Substitutions in a minibinder against UPF0235 protein D5R98_06635

The target was UPF0235 protein D5R98_06635 from Desulfonatronovibrio, or possibly one domain of it. Its site spanned helices and loops, combining hydrophobic surface with positively charged side chains.

Target sequence: MDFLEKIDDSTWRVRILVQPGAKNSEIQGIQENRLKVRIQARPVEGKANKDLCSFLAQAIGIRKSQLQLEKGLTSRQKSILISGVSEDLRKIFIKKYNHFN

Starting binder, 77 residues: SEEKEEERKEAIYVIDHYMKDFENGPPEDIEDDEKKFAAFLENNVKEGLLSKKQMKIYKKKFRKLVEKKIEKKKAAQ

The predicted pose of the binder on its target:
Amino acid sequence: MDFLEKIDDSTWRVRILVQPGAKNSEIQGIQENRLKVRIQARPVEGKANKDLCSFLAQAIGIRKSQLQLEKGLTSRQKSILISGVSEDLRKIFIKKYNHFN
Amino acid sequence: SEEKEEERKEAIYVIDHYMKDFENGPPEDIEDDEKKFAAFLENNVKEGLLSKKQMKIYKKKFRKLVEKKIEKKKAAQ
């Protein structure tokens, strides 16, 4: 699955398409090999990135410190590293978001 | 349903994983970690994946982990 890339046994890269200014923050599904995430924050650059990491951590049930924005600081197309996660947790994430239709 | 029961087991796995990672991790963002843990539990209750009783038990368990980490942080200063 192209939106989620394994870096090593406990580190993954998630490719994201951000839609800022939404009425509610939510994970919408997969679009063009990216996890599409609506963020309530306005499109003020720093605010949207902070809200994305905060929301994503809460949504998938990991600590915010396990997320690091890798690429796309000013882009709606972002890459985030997720660290300290087991293979079983990865399988749960994949299963959950593959049924996000 | 069988699918719903599997989702409940997976939710428990994620909760346990969060607590384990918090316990073993550095003492940064403790207050935010607890706030987000509580919100995650509340969302699982809303989705029918966790009971209110289970949520209260997990909140108490996590609070003990928080207190231990705060004490460890103070001792290291």
């Amino acid at each position: 699955m192209d939106f989620l890339e394994k870096i090593d046994d406990s580190t993954w890269r998630v490719r994201i398409l951000v839609q800022p200014g939404a009425k509610n923050s939510e994970i919408q599904g997969i679009q063009e090999n990216r996890l599409k995430v609506r963020i309530q924050a306005r499109p003020v650059e720093g605010k949207a990135n902070k809200d994305l990491c905060s929301f994503l951590a809460q949504a998938i049930g990991i600590r915010k410190s396990q997320l690091q924005l890798e690429k796309g600081l000013t882009s709606r197309q972002k890459s985030i590293l997720i660290s300290g996660v087991s293979e079983d947790l990865r399988k749960i994430f994949i299963k959950k978001y593959n049924h996000f239709n | 349903s069988e699918e719903k029961e599997e989702e409940r087991k997976e939710a428990i796995y994620v909760i346990d994983h969060y607590m384990k990672d918090f316990e073993n991790g550095p003492p940064e963002d403790i207050e935010d970690d607890e706030k987000k843990f509580a919100a995650f539990l509340e969302n699982n209750v809303k989705e029918g994946l966790l009971s209110k009783k289970q949520m209260k038990i997990y909140k108490k368990k996590f609070r003990k982990l928080v207190e231990k980490k705060i004490e460890k942080k103070k001792a290291a200063q």

In the starting model, the binder's first helix lay against target G61 to R63, V85, L89 and I92, while its second reached target S54, Q58, I60, R63 and K64. No binder here was made or tested, and all structures and outcomes were computed. Each trial altered the working design, meaning the best one so far, and was compared with it.

1. D to G at position 21 with K to E at position 36 was predicted to be highly unfavorable for binding. Binder D21 had formed a salt bridge with target R63, and binder K36 a hydrogen bond with target S54. The variant could not be placed reliably, so its contacts were unknown. Glycine may have loosened the first helix, but neither substitution was isolated.

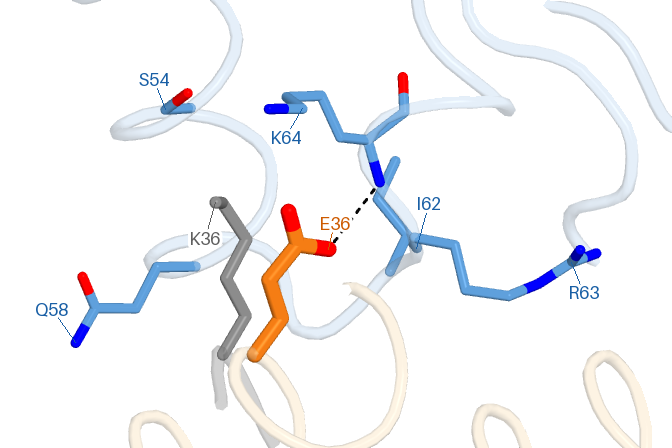
K to E at position 36, with the old side chain gray, the new one orange, and target residues including S54, Q58 and K64 blue. The close-ups each come from a single predicted structure, whose polar contacts are dashed; the text counts only contacts that most of the models share.

2. Consider Y to F at position 18 and D to T at position 33. Predicted affinity was greatly lowered, and no dependable pose emerged. Binder Y18 had rested on target G61, I62 and R63, while binder D33 paired with that arginine. Phenylalanine keeps the ring whereas threonine gives up the charge, making position 33 the likelier cause.

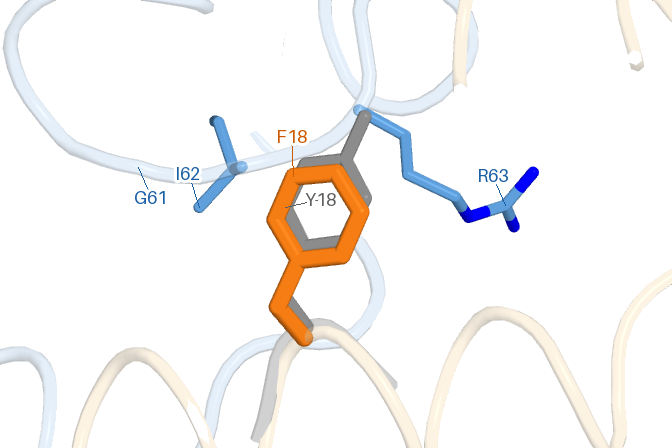
Y to F at position 18, overlaid on the earlier pose beside target G61, I62 and R63.

3. On this prediction, H to W at position 17 and D to E at position 32 made binding much weaker. Binder H17 had touched target V85 and L89 and hydrogen-bonded to the S86 backbone, and binder D32 had paired with target K64. Tryptophan may have been too bulky, though the new pose was too uncertain to tell.

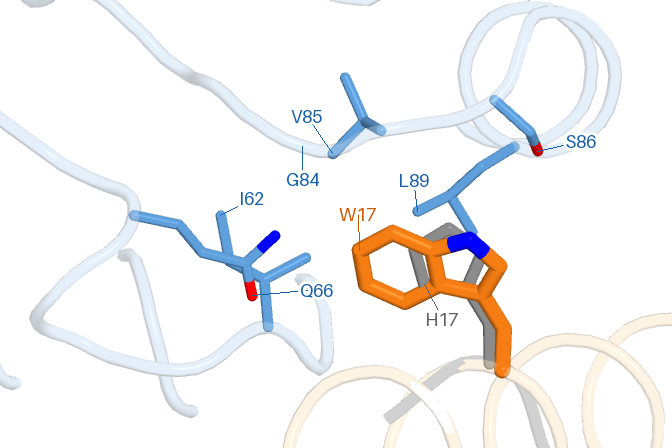
H to W at position 17, overlaid on the earlier pose near target V85, S86 and L89.

4. Given E to Y at position 6, Y to L at position 18 and D to E at position 32, the model expected sharply diminished binding. Binder E6 had only grazed target K95, so losing the ring at 18 or lengthening the acid facing target K64 seemed more plausible causes. There was no trustworthy pose to check.

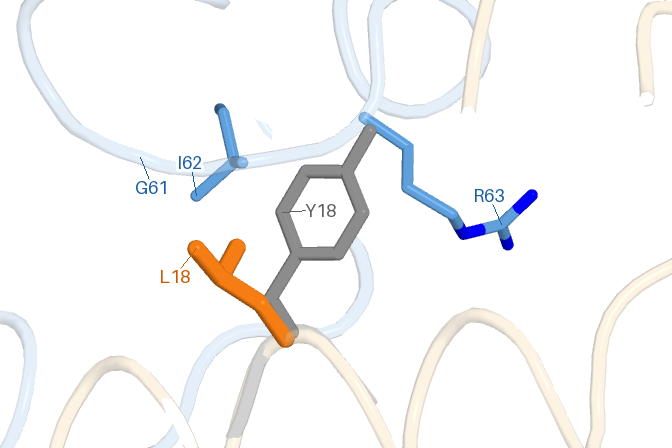
Y to L at position 18, overlaid on the earlier pose beside target G61, I62 and R63.

5. As a result of D to T at position 21 and D to A at position 33, predicted affinity decreased. Both aspartates had formed salt bridges with target R63. Binder T21 hydrogen-bonded to it instead, while A33 made no lasting contact. Binder D29 picked up target R63 and S65, but binder K36 left target S54 and binder E10 stopped packing against target K95. The gains apparently did not cover the losses.

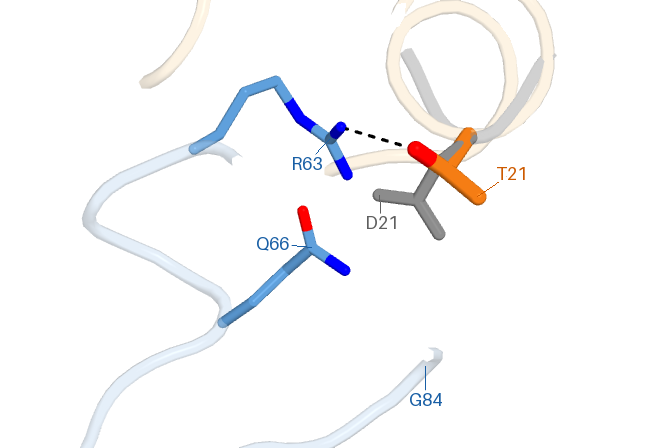
D to T at position 21, with target R63, Q66 and G84.

6. V to R at position 14 with D to E at position 21 was computed to be strongly unfavorable, leaving no clear pose. Binder V14 had nestled against target G61, L89 and I92, a largely nonpolar patch that probably suited a long, charged arginine poorly. The longer acid at 21 may also have contributed.

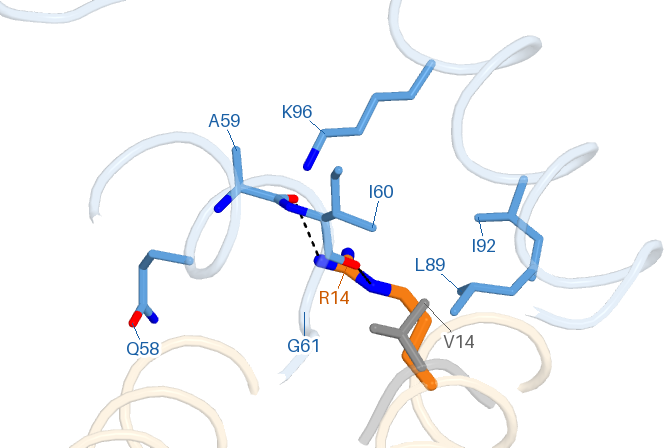
V to R at position 14, near target G61, L89 and I92.

7. Consider V to A at position 14 and F to Y at position 40. Modelled affinity was lowered substantially, and the binder's placement became uncertain. Alanine offered less surface to target L89 and I92, while tyrosine added a polar hydroxyl to a ring that had covered target I60 and G61. Either could have spoiled hydrophobic packing.

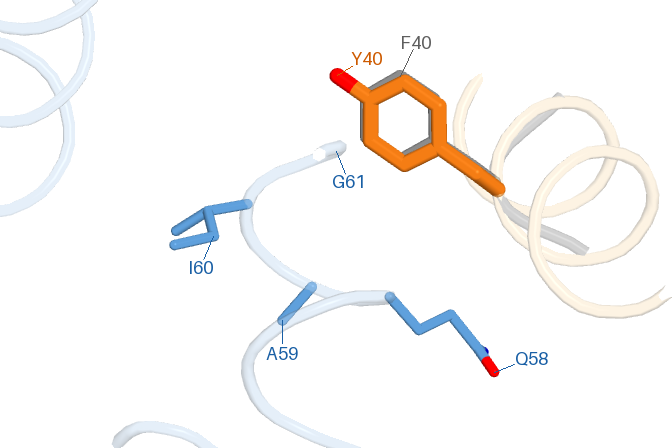
F to Y at position 40, overlaid on the earlier pose beside target Q58 to G61.

8. On this prediction, H to N at position 17 and A to G at position 39 left binding far weaker, without a reliable pose. They removed the ring lying against target V85 and L89 and the methyl group beside target Q58. Reduced packing or a more flexible second helix might have been responsible.

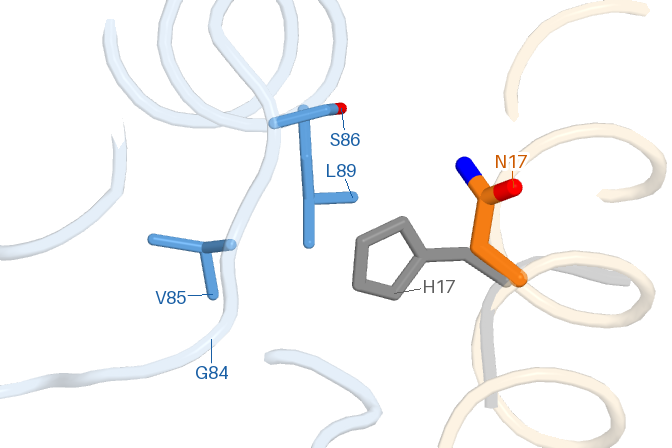
H to N at position 17, overlaid on the earlier pose near target V85, S86 and L89.

9. Given E to H at position 6, E to Y at position 10 and K to L at position 36, expected binding was greatly diminished. Tyrosine could not reproduce the salt bridge from binder E10 to target K95, nor leucine a side-chain hydrogen bond to target S54. With three substitutions and no settled pose, the cause remained open.

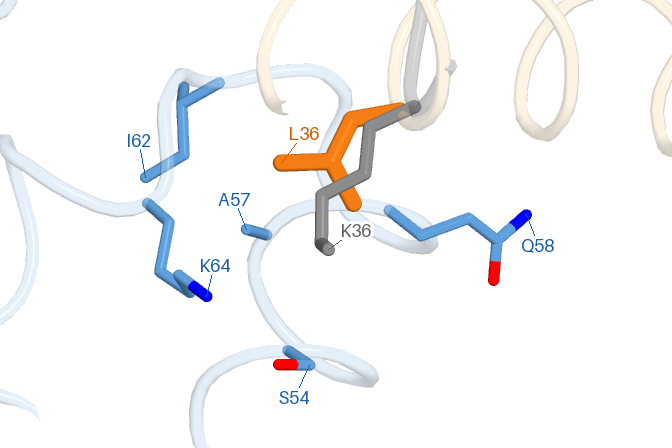
K to L at position 36, near target S54, Q58 and K64.

10. As a result of D to E at position 21 and D to Q at position 33, computed affinity decreased steeply. Both acidic partners of target R63 became longer, and one lost its charge. This may have disturbed their fit around the arginine, although the complex could not be modelled with confidence.

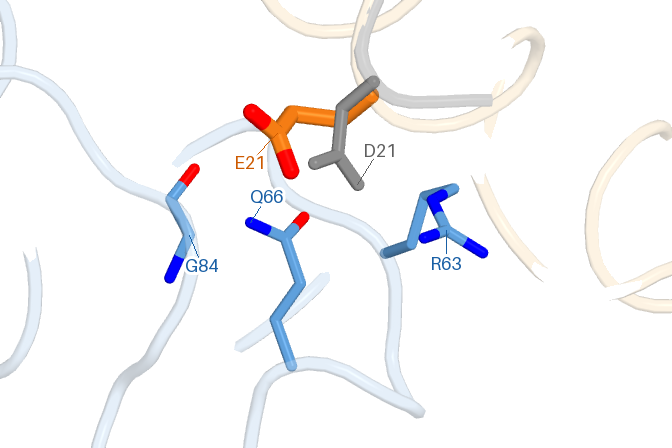
D to E at position 21, overlaid on the earlier pose with target R63, Q66 and G84.

11. Y to L at position 13 with D to W at positions 21 and 33 was predicted to be very unfavorable, and gave no credible pose. Binder Y13 had hydrogen-bonded to target S86 and lain across target D88, L89 and I92. Leucine lacks its hydroxyl and broad ring, and two tryptophans may have crowded target R63. The starting binder remained the working design.

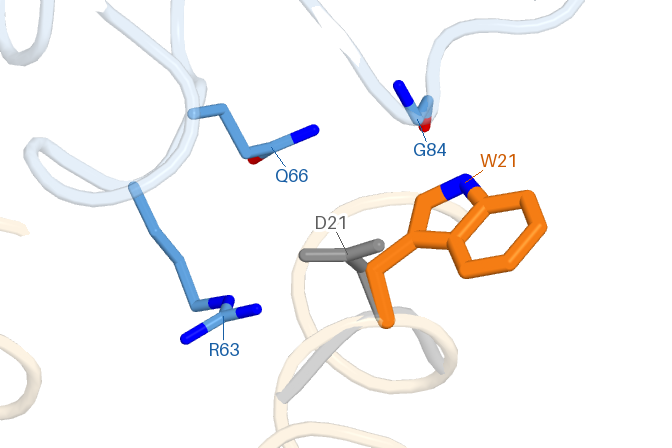
D to W at position 21, overlaid on the earlier pose with target R63, Q66 and G84.

12. Consider K to R at position 36 and F to L at position 40. Predicted affinity was raised, and both entered the working design. Binder R36 kept lysine's contacts with target S54, added hydrogen bonds to that residue's backbone and to target Q58, and leaned on target K64 despite their like charges. Binder L40 only brushed target Q58 and G61, where phenylalanine had covered I60 and G61, and binder A39 lost its packing on target Q58. Arginine's richer hydrogen bonding plausibly outweighed those losses, though it was not tried alone.

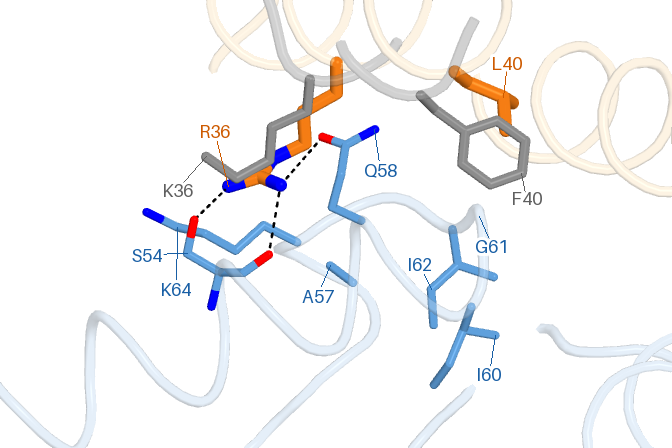
K to R at position 36 and F to L at position 40, near target S54, Q58, G61 and K64.

13. On this prediction, Y to D at position 18 and F to Q at position 22 made binding much weaker, and the pose was unresolved. Both binder rings had pressed against target R63. Aromatic faces suit arginine's flat head and aliphatic stem, and the polar replacements probably supported it less well.

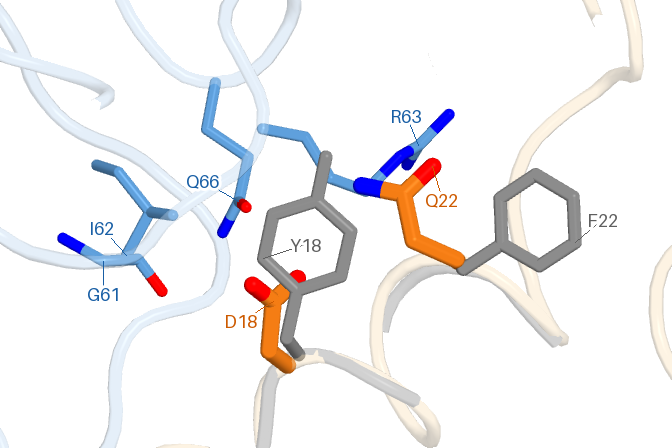
Y to D at position 18 and F to Q at position 22, overlaid on the earlier pose near target G61, I62 and R63.

14. Given Y to F at position 18 and R to S at position 36, the model expected improved binding, and both were kept. Binder F18 held target I62 and R63 but not G61, while binder S36 gave up arginine's hydrogen bonds and merely skimmed target K64. Binder V14 and D21 lost packing on target L89 and R63, respectively. However, binder D29 gained a salt bridge to target R63 and a hydrogen bond to target S65, which may have compensated. The contacts explained the gain only partly, but the tolerance of F18 pointed again to threonine at 33 in trial 2.

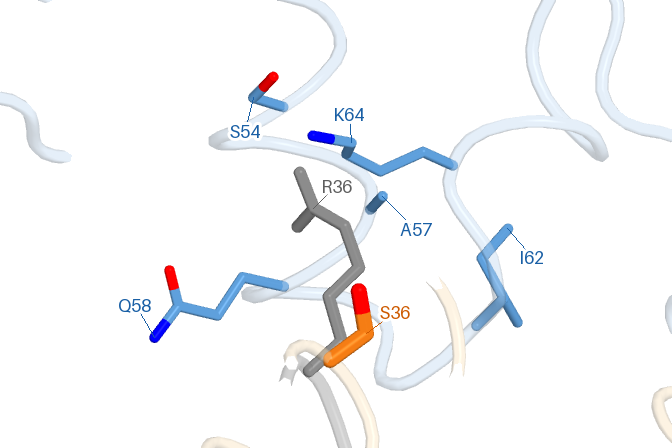
R to S at position 36, near target S54, Q58 and K64.

15. As a result of D to S at position 21, G to A at position 25 and L to F at position 40, predicted affinity increased, and all three were carried forward. Binder S21 traded a salt bridge with target R63 and contacts with target Q66 for a hydrogen bond to R63. In the binder's loop, A25 settled against that arginine, which glycine had scarcely reached, and the restored F40 again covered target I60 and G61. Binder F18 regained target G61, binder A39 regained target Q58, and binder E47 formed a salt bridge with target K96. Fuller packing was a likely contributor, though no single substitution could be credited.

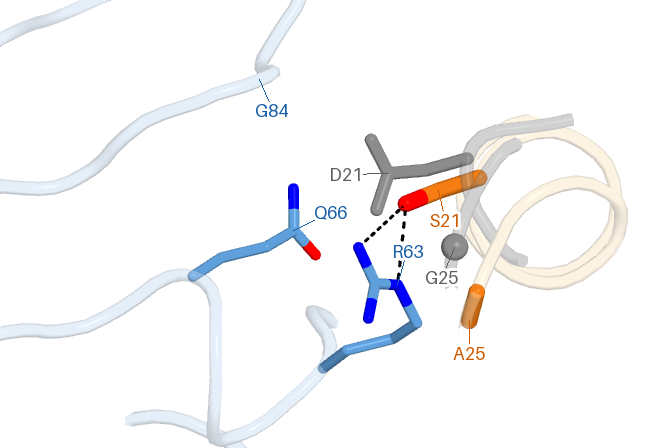
D to S at position 21 and G to A at position 25, with target R63, Q66 and G84.

16. D to E at position 16 with E to K at position 23 had essentially no predicted effect, and neither was kept. Neither position made steady contact with the target before or after, which probably explained why even a charge reversal was tolerated.

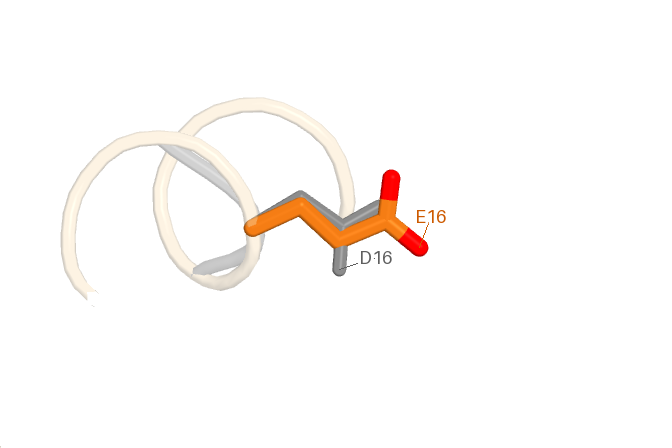
D to E at position 16, with no target residue close enough to draw.

17. Consider M to K at position 19 and D to E at position 29. Modelled affinity was neither appreciably raised nor lowered, so the working design stood. Binder position 19 stayed off the interface, and E29 preserved aspartate's bonds to target R63 and S65. The packing of binder F22 and the salt bridge of binder D33, both with target R63, disappeared at no evident cost.

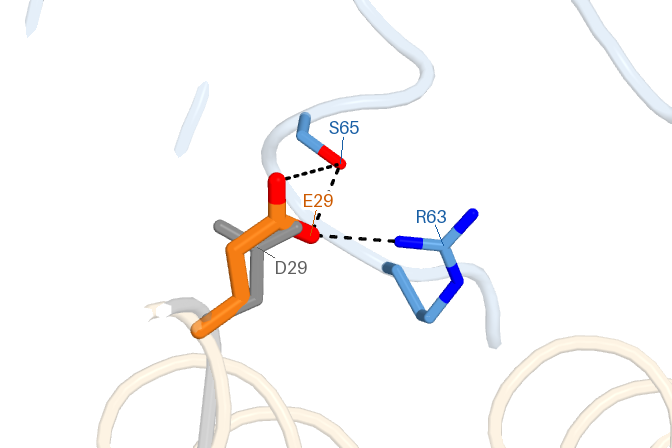
D to E at position 29, with target R63 and S65.

The best design came from trial 15 and was predicted to bind far better than the start, with a confidently modelled interface. It carried Y to F at position 18, D to S at position 21, G to A at position 25 and K to S at position 36.

Final binder: SEEKEEERKEAIYVIDHFMKSFENAPPEDIEDDEKSFAAFLENNVKEGLLSKKQMKIYKKKFRKLVEKKIEKKKAAQ

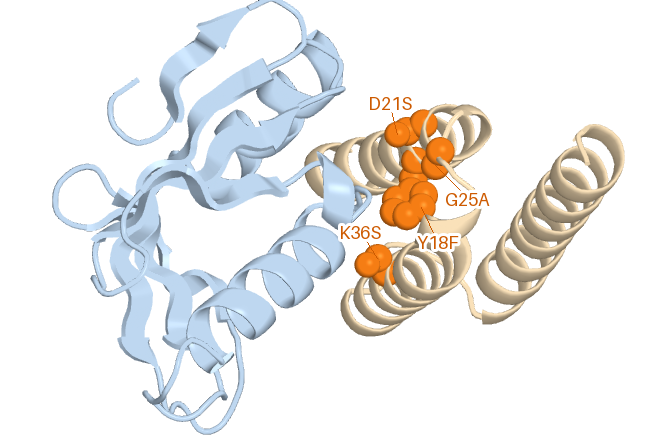
The final complex, with the target pale blue, the binder pale orange and side chains that differ from the start as orange spheres.

For this target, the predictions favored surrounding its R63 with mixed chemistry from the binder: aromatic rings at 18 and 22, a small hydrogen-bonding residue at 21, alanine at 25, and acids at 29 and 33. They also favored binder Y13, V14 and H17 over the hydrophobic patch of target V85, L89 and I92, with binder A39 and F40 against target Q58, I60 and G61, although leucine was tolerated at 40. Acids at binder positions 10 and 47 complemented target K95 and K96, and position 36 did not need a positive charge.

The predictions disfavored variants that put glycine into a helix, removed the ring at 18, or replaced binder V14, H17, D32 or D33. Each of those substitutions came with others, so these cautions were inferred from combinations.